Swapping side chains on a nanobody against a YlxR family protein

The target was a YlxR family protein from an unclassified Spiroplasma.

Target sequence: MAKQKLVYRQCIVTKVVVLRSELIRVVKTKQEQVLVDLNYCLAGKGAYVKREVAIIEKMQKKQLLEKIFKTQIVDNIYLLLLKVVKEQEHSN

Starting nanobody, numbered sequentially rather than by an antibody scheme: QLQLVESGGGLVQAGGSMRLSCAASRNTRMYSMGWHRQAPGKQRELVAKIFLDIPFYADSVKGRFTISRDNTKNTVYLQMNSLKVEDTAVYYCAAWGWNRPKPYWGQGTQVTVSS

Predicted structure:
């Protein structure tokens, strides 16, 4: 029987370490694409953020993803993150 | 499997208009849909896209092209006005879905603008 594994990650905005499932992963791939990784399965450099509108808006204001990935992000990734969080709020 | 079906290409005189359509084979929204083009000997370039209902245009087509989407039909349209010979290319529909690094591509439709 496979052992259950709990994974913890730090939110890049709050600096608090929580279960990975409480966070959304954003990944920079080796091809320099910045993508939302809903299933924690894409290869690359990860950054994690709490599933809260106010925290994502703070991250956007500070441009934290651009700073962490040190690259220009072609699409407004923060709008994708907000859509994910807002859809989850309505589902609950 | 999602397929993108393009229509509307052809031959048009400079200064004329043309409308392209691209329908997704499933009633599933993508977070972005749009159009790229490739002229002979050139690299494929973005023309226009709708990203979460926000339109974006390449500088070369601003004010002449209009992108729109009908969410009830999973169809994106590109209205091309004031066409120039430089707009001659194969136009490709593209769509981006969640958890997928590669977009879906259509087969391409030829647009030829004659002087």
């Amino acid at each position: 029987m496979a052992k259950q594994k709990l994974v913890y990650r730090q939110c890049i905005v709050t600096k608090v370490v929580v279960l990975r499932s409480e966070l959304i992963r954003v990944v920079k791939t080796k091809q320099e694409q910045v993508l939302v990784d809903l299933n924690y399965c894409l290869a690359g450099k990860g950054a994690y953020v709490k599933r809260e509108v106010a925290i994502i808006e703070k991250m956007q204001k500070k441009q934290l993803l651009e700073k962490i990935f040190k690259t220009q992000i072609v699409d407004n990734i923060y709008l994708l993150l907000l859509k994910v969080v807002k859809e989850q709020e309505h589902s609950n | 499997q999602l397929q993108l079906v393009e229509s509307g290409g052809g031959l048009v005189q400079a200064g004329g208009s043309m409308r392209l359509s691209c329908a997704a084979s499933r009633n599933t929204r993508m977070y972005s849909m749009g159009w790229h083009r490739q002229a002979p000997g050139k690299q494929r370039e973005l023309v226009a896209k709708i990203f979460l209902d926000i339109p974006f245009y390449a500088d070369s087509v601003k004010g002449r092209f209009t992108i729109s989407r009908d969410n009830t039909k999973n169809t994106v349209y590109l209205q091309m006005n004031s066409l120039k010979v430089e707009d001659t290319a194969v136009y490709y529909c593209a769509a981006w879905g969640w958890n997928r690094p590669k977009p879906y591509w259509g087969q391409g439709t030829q647009v030829t603008v004659s002087s």

All structures and binding outcomes described here were predicted by computer, and none was measured.

The first mutant combined F51W/F56Y/W98Y/N99T. In the binder's CDR2 loop, Phe51 had rested against target Asp75, Asn76, Leu79 and Leu80, while Phe56 had no regular partner. In CDR3, Trp98 had covered target Val36, Leu38, Leu80 and Val84, and Asn99 had leaned on target Leu38 and hydrogen-bonded to its backbone. By the score, this mutant was inferior to the starting design, which remained the incumbent. It could not be placed reliably on the target, and no single swap could be blamed.

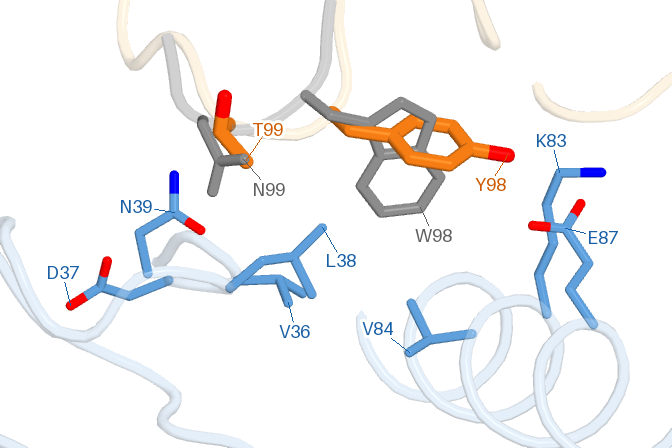
W98Y and N99T overlaid on the earlier pose near target Val36, Leu38 and Val84, with old side chains gray, new ones orange and target residues blue. The close-ups each come from a single predicted structure, whose polar contacts are dashed; only those that persist from model to model count as bonds in the text.

Next came N99T alone, replacing the asparagine that bonded to the backbone of target Leu38. The result was inferior by the score, and its binding position was uncertain. Threonine is shorter and branches close to the main chain, so it may have been unable to reach the same hydrogen bond.

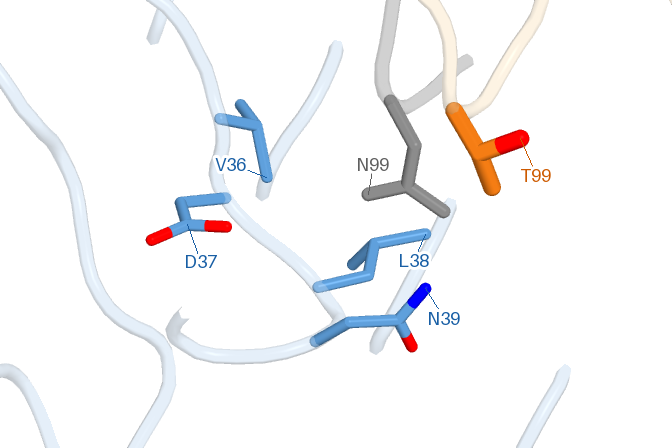
N99T overlaid on the earlier pose beside target Val36, Asp37, Leu38 and Asn39.

I54Y/W98F/N99Y/P101Y changed binder Trp98 and Asn99, both lying against target Leu38. It also replaced Ile54, which grazed target Leu79, and Pro101, whose backbone hydrogen-bonded to target Gln33. The score rated it inferior to the incumbent. No dependable complex emerged, and three new tyrosines may have been too bulky, though their effects could not be separated from the loss of the tryptophan.

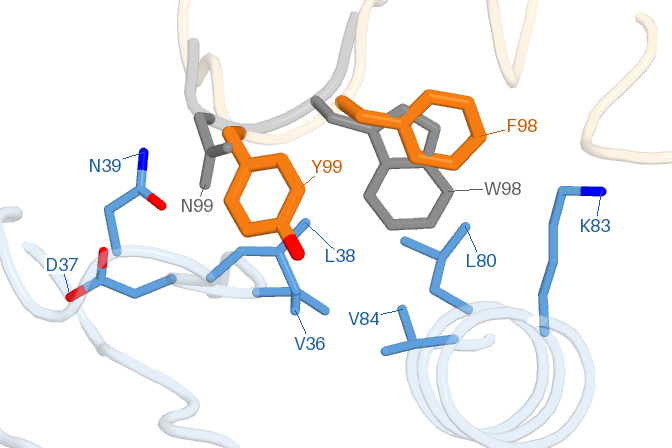
N99Y and W98F on the earlier pose, with target Val36, Leu38 and Leu80.

In Y31D/W98Y/N99T/P101G, swaps at the same three CDR3 contact positions joined one in CDR1, where Tyr31 lay against target Leu80. This combination was inferior by the score. Its placement was unresolved, leaving no contacts to explain the result.

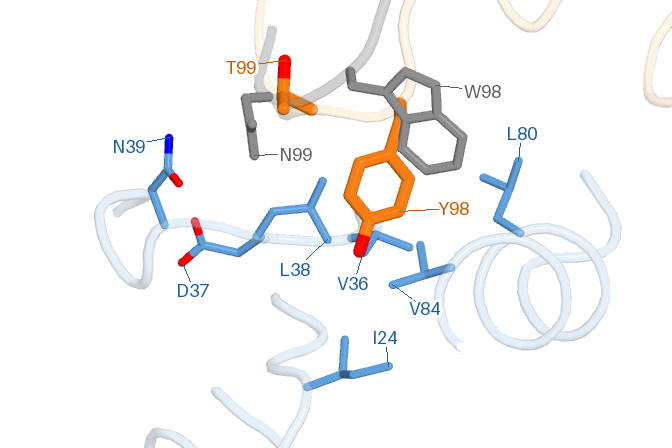
W98Y and N99T on the earlier pose, near target Val36, Leu38 and Asn39.

W98Y was then tried by itself, at the tryptophan covering the hydrophobic patch of target Val36, Leu38, Leu80 and Val84. It proved superior by the score and became the incumbent. Tyrosine kept all of those partners. Next door, binder Asn99 gained a main-chain hydrogen bond with target Val36, and also touched target Asn39 and bonded to its backbone, while binder Phe51 lost contact with target Leu80. The smaller ring probably let the loop settle closer while still covering the patch. This same swap had appeared in two inferior mutants, a reminder that a combination can hide a useful change.

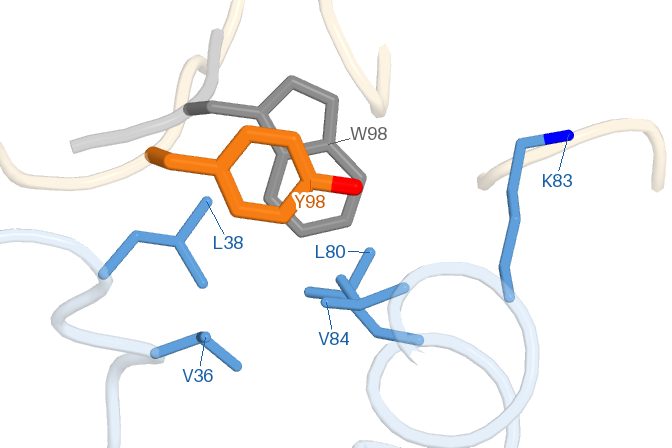
W98Y among target Val36, Leu38, Leu80, Lys83 and Val84.

On that background came M30Y/F56Y/N99T/R100T. Binder Met30 and Phe56 had no consistent contacts, Asn99 bonded to the target backbone at Val36, Leu38 and Asn39, and Arg100 only brushed target Leu35 and Leu42. By the score the mutant was far superior, and all four swaps were carried forward with W98Y.

The nanobody shifted on the target. Its new Tyr30 lay across target Leu38, Leu80, Val84 and Glu87, hydrogen-bonding to the glutamate. Binder Tyr98 now sat against target Val74, Asn76 and Ile77, with a hydrogen bond to Asn76 and a main-chain bond to Val36. Thr99 kept only the packing against target Leu38, Thr100 grazed target Leu35, and binder Tyr56 stayed out of contact. Binder Tyr31 left target Leu80, and target Asp75 lost both its contact with binder Phe51 and its salt bridge to binder Lys49.

M30Y was a plausible driver, since tyrosine offers a ring for a greasy patch and a hydroxyl for its polar rim, but no mutant isolated it. N99T, harmful earlier, may have been tolerated because the new arrangement no longer relied on the asparagine's hydrogen bonds.

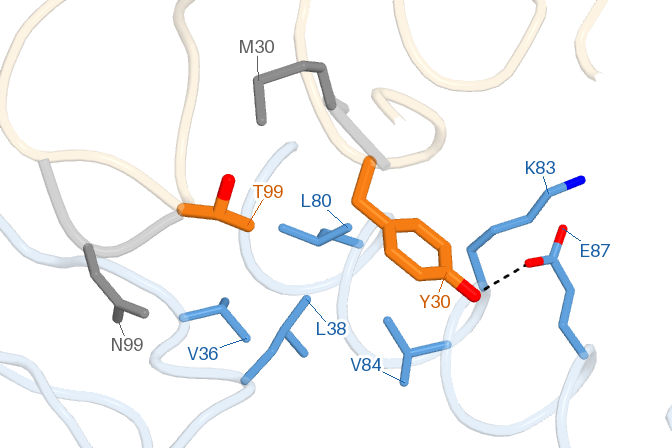
N99T and M30Y near target Leu38, Leu80, Val84 and Glu87, with the old binder overlaid on the new pose.

G97D put an acidic side chain on a CDR3 glycine that only skimmed target Leu35. It was far inferior to the incumbent by the score, with no trustworthy binding geometry. So faint a contact explained little. Glycine can adopt backbone angles that other residues resist, and the loop may have needed that freedom to position Tyr98.

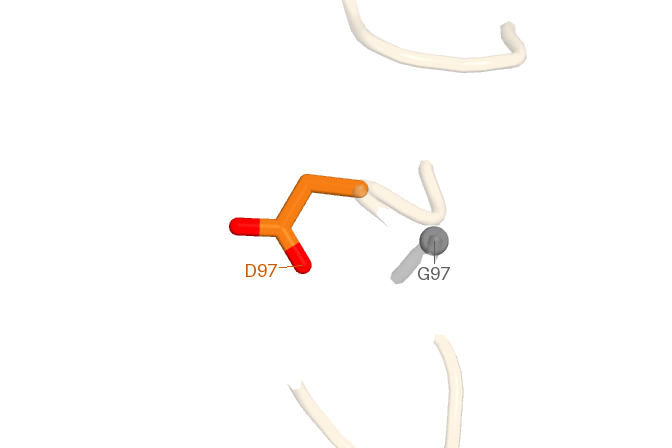
G97D on the binder, with no target residue near enough to be drawn.

Y31D/Y56D/G97D/P101G introduced three aspartates and a glycine. Binder Tyr31 and Tyr56 had no lasting contacts, Gly97 skimmed target Leu35, and Pro101 rested on that leucine while bonding to target Gln33. The score put this mutant down as far inferior. It found no clear seat on the target, an effect that G97D had already produced alone.

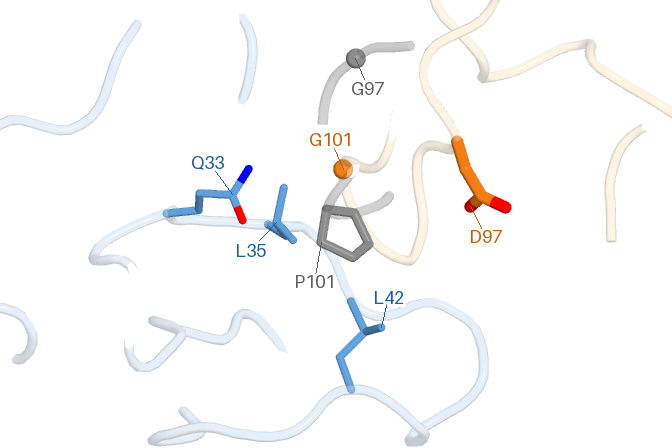
P101G and G97D on the earlier pose, with target Gln33, Leu35 and Leu42.

Y31D/P55T/W96F/P101G changed binder Tyr31, Pro55 and Trp96, none in steady contact, along with the proline beside target Gln33 and Leu35. It came out about level by the score, so the incumbent stayed. Binder Asp31 and Thr55 found no partners, Phe96 lightly touched target Gln33, and Gly101 kept the backbone bond to that glutamine but no longer lay on target Leu35. Binder Leu52 also lost target Leu80, and Tyr98 lost target Val74. Positions 31, 55 and 96 seemed to tolerate these swaps, probably because they lay outside the core of the interface.

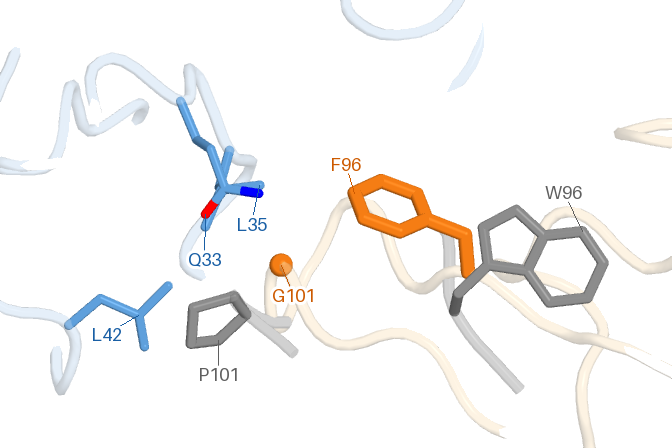
P101G and W96F near target Gln33, Leu35 and Leu42.

Y30H/G97Y/Y98V/T99V replaced binder Tyr30, on the patch around target Leu80, and Tyr98, beside target Asn76, together with Gly97 near target Leu35 and Thr99 on target Leu38. The outcome was far inferior by the score, and no convincing complex was predicted. Shrinking both tyrosines probably removed much of the packing, although a large ring in place of the glycine could also have distorted the loop.

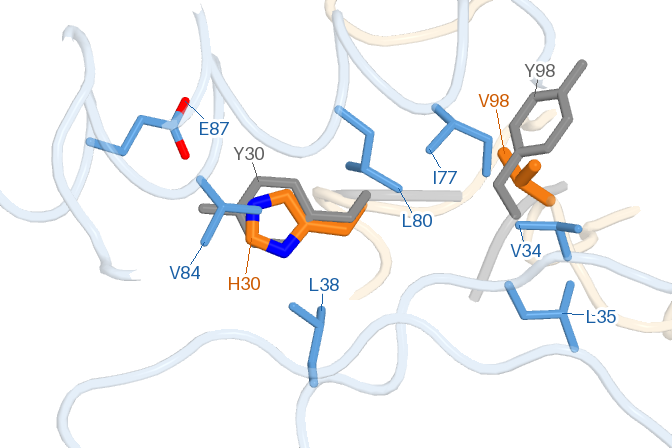
Y30H and Y98V on the earlier pose, among target Leu38, Ile77, Leu80 and Glu87.

P101G was next made alone, removing the ring that rested on target Leu35 from the residue that bonded to target Gln33. By the score, it was far inferior. The backbone hydrogen bond survived, but the leucine contact went, as did the packing of binder Tyr30, Leu52 and Tyr98 on target Glu87, Leu80 and Val74, respectively. Proline's stiffness may have helped hold the loop in shape. Yet Y31D/P55T/W96F/P101G had scored about level with similar losses, so its other swaps apparently compensated in a way the contacts did not clearly explain.

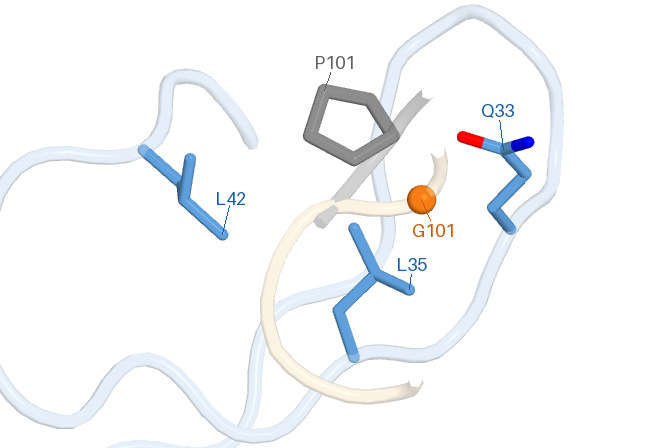
P101G beside target Gln33, Leu35 and Leu42.

S32E lengthened a CDR1 serine that had no persistent contact with the target. This mutant was far inferior by the score and could not be positioned with confidence. With no direct contact to lose, the cause was unclear, though there may have been little room for a long, charged side chain.

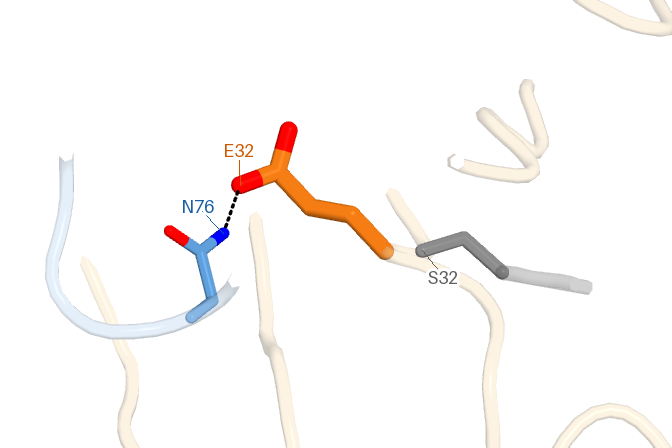
S32E near target Asn76.

F51H exchanged the binder phenylalanine resting on target Asn76 for a smaller, more polar ring. The score judged it far inferior to the incumbent. Its binding mode was left in doubt, suggesting that Phe51 mattered more than its modest contact implied, perhaps by supporting the neighboring loops.

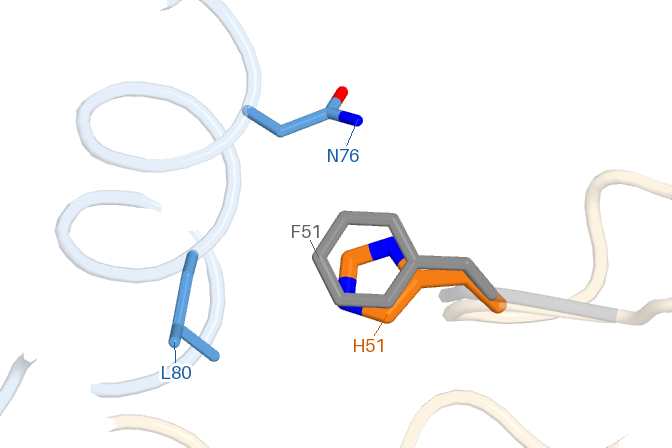
F51H overlaid on the earlier pose near target Asn76 and Leu80.

T28V/I54P/P55T/P101G altered binder Thr28, Ile54 and Pro55, all without stable contacts, and again the proline next to target Gln33 and Leu35. It was far inferior by the score, with no reliable placement. P101G could have accounted for that, but moving a proline within CDR2 may also have reshaped that loop.

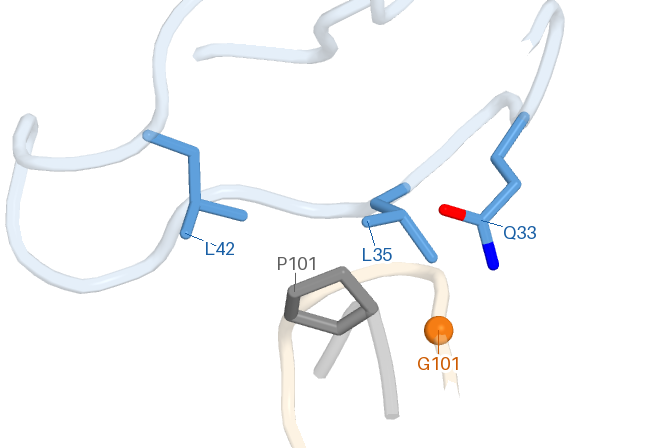
P101G on the earlier pose, with target Gln33, Leu35 and Leu42.

F51V traded the binder ring against target Asn76 for a short, branched hydrophobic side chain. By the score this too was far inferior, and the prediction settled on no clear complex. Being nonpolar was apparently not enough, perhaps because valine lacks the reach and flat face of phenylalanine.

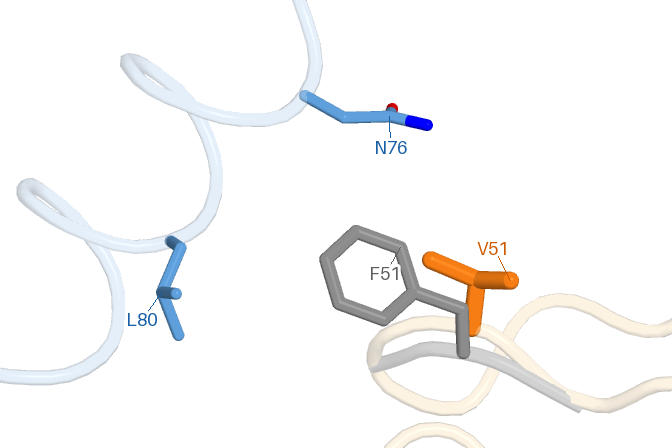
F51V on the earlier pose, beside target Asn76 and Leu80.

F51Y kept the ring that touched target Asn76 and added a hydroxyl. The mutant was far inferior by the score, again without a dependable pose. Taken with histidine and valine, this suggested a snug site suited to phenylalanine's size and nonpolar character, although the contacts alone did not show why.

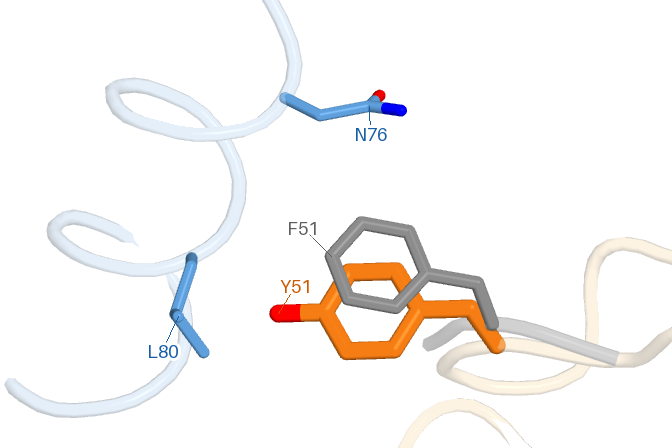
F51Y on the earlier pose, with target Asn76 and Leu80.

Y30N/F51V/G97N/Y98F changed binder Tyr30, bonded to target Glu87, along with Phe51 and Tyr98, both against target Asn76, and Gly97 near target Leu35. It was far inferior to the incumbent by the score, and its position on the target was uncertain. F51V had been damaging alone, so the cost of the other swaps, including the loss of the Tyr98 hydroxyl, remained unknown.

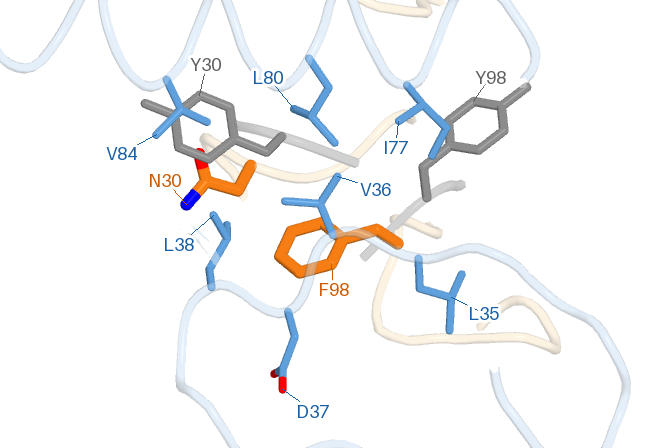
Y98F and Y30N on the earlier pose, among target Val36, Leu38, Ile77 and Leu80.

The best design overall was the sixth mutant, carrying M30Y/F56Y/W98Y/N99T/R100T. It was far superior to the starting nanobody by the score, and its interface was predicted with moderate confidence.

Final sequence: QLQLVESGGGLVQAGGSMRLSCAASRNTRYYSMGWHRQAPGKQRELVAKIFLDIPYYADSVKGRFTISRDNTKNTVYLQMNSLKVEDTAVYYCAAWGYTTPKPYWGQGTQVTVSS

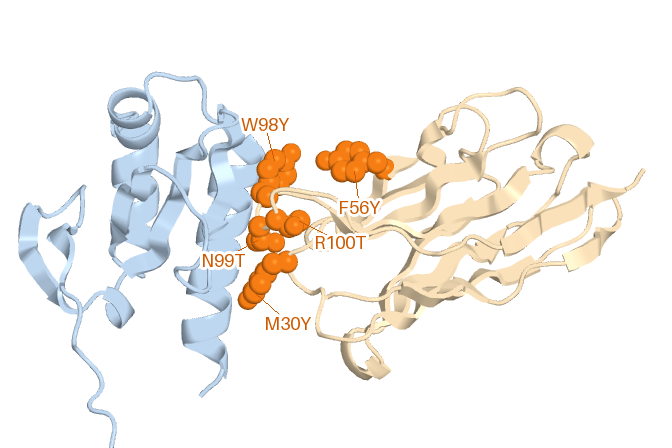
The whole final complex, with the target pale blue, the binder pale orange and side chains that differ from the start as orange spheres.

Against this target, the predictions favored two binder tyrosines that combined packing with hydrogen bonding. Tyr30 covered target Leu38, Leu80 and Val84 and bonded to Glu87, while Tyr98 lay against target Val74, Asn76 and Ile77 and paired its backbone with Val36. In CDR2 they favored phenylalanine at 51, beside target Asn76. The modelled interface also used a hydrophobic Leu52 against target Leu79, Leu80 and Lys83, and salt bridges from binder Arg29 to target Glu87 and binder Asp53 to target Lys83, though those three binder positions were never varied.

In CDR3, the predictions favored keeping glycine at 97 and proline at 101, near target Leu35. Threonine at 99 sat on target Leu38 in the final arrangement but was a liability in the starting one. For predicted binding, the changes to avoid were histidine, valine or tyrosine at binder position 51, glutamate at 32, aspartate at 97, and glycine at 101 as a lone swap. Combinations that replaced both interface tyrosines also fared badly, although each carried other swaps that could have shared the blame.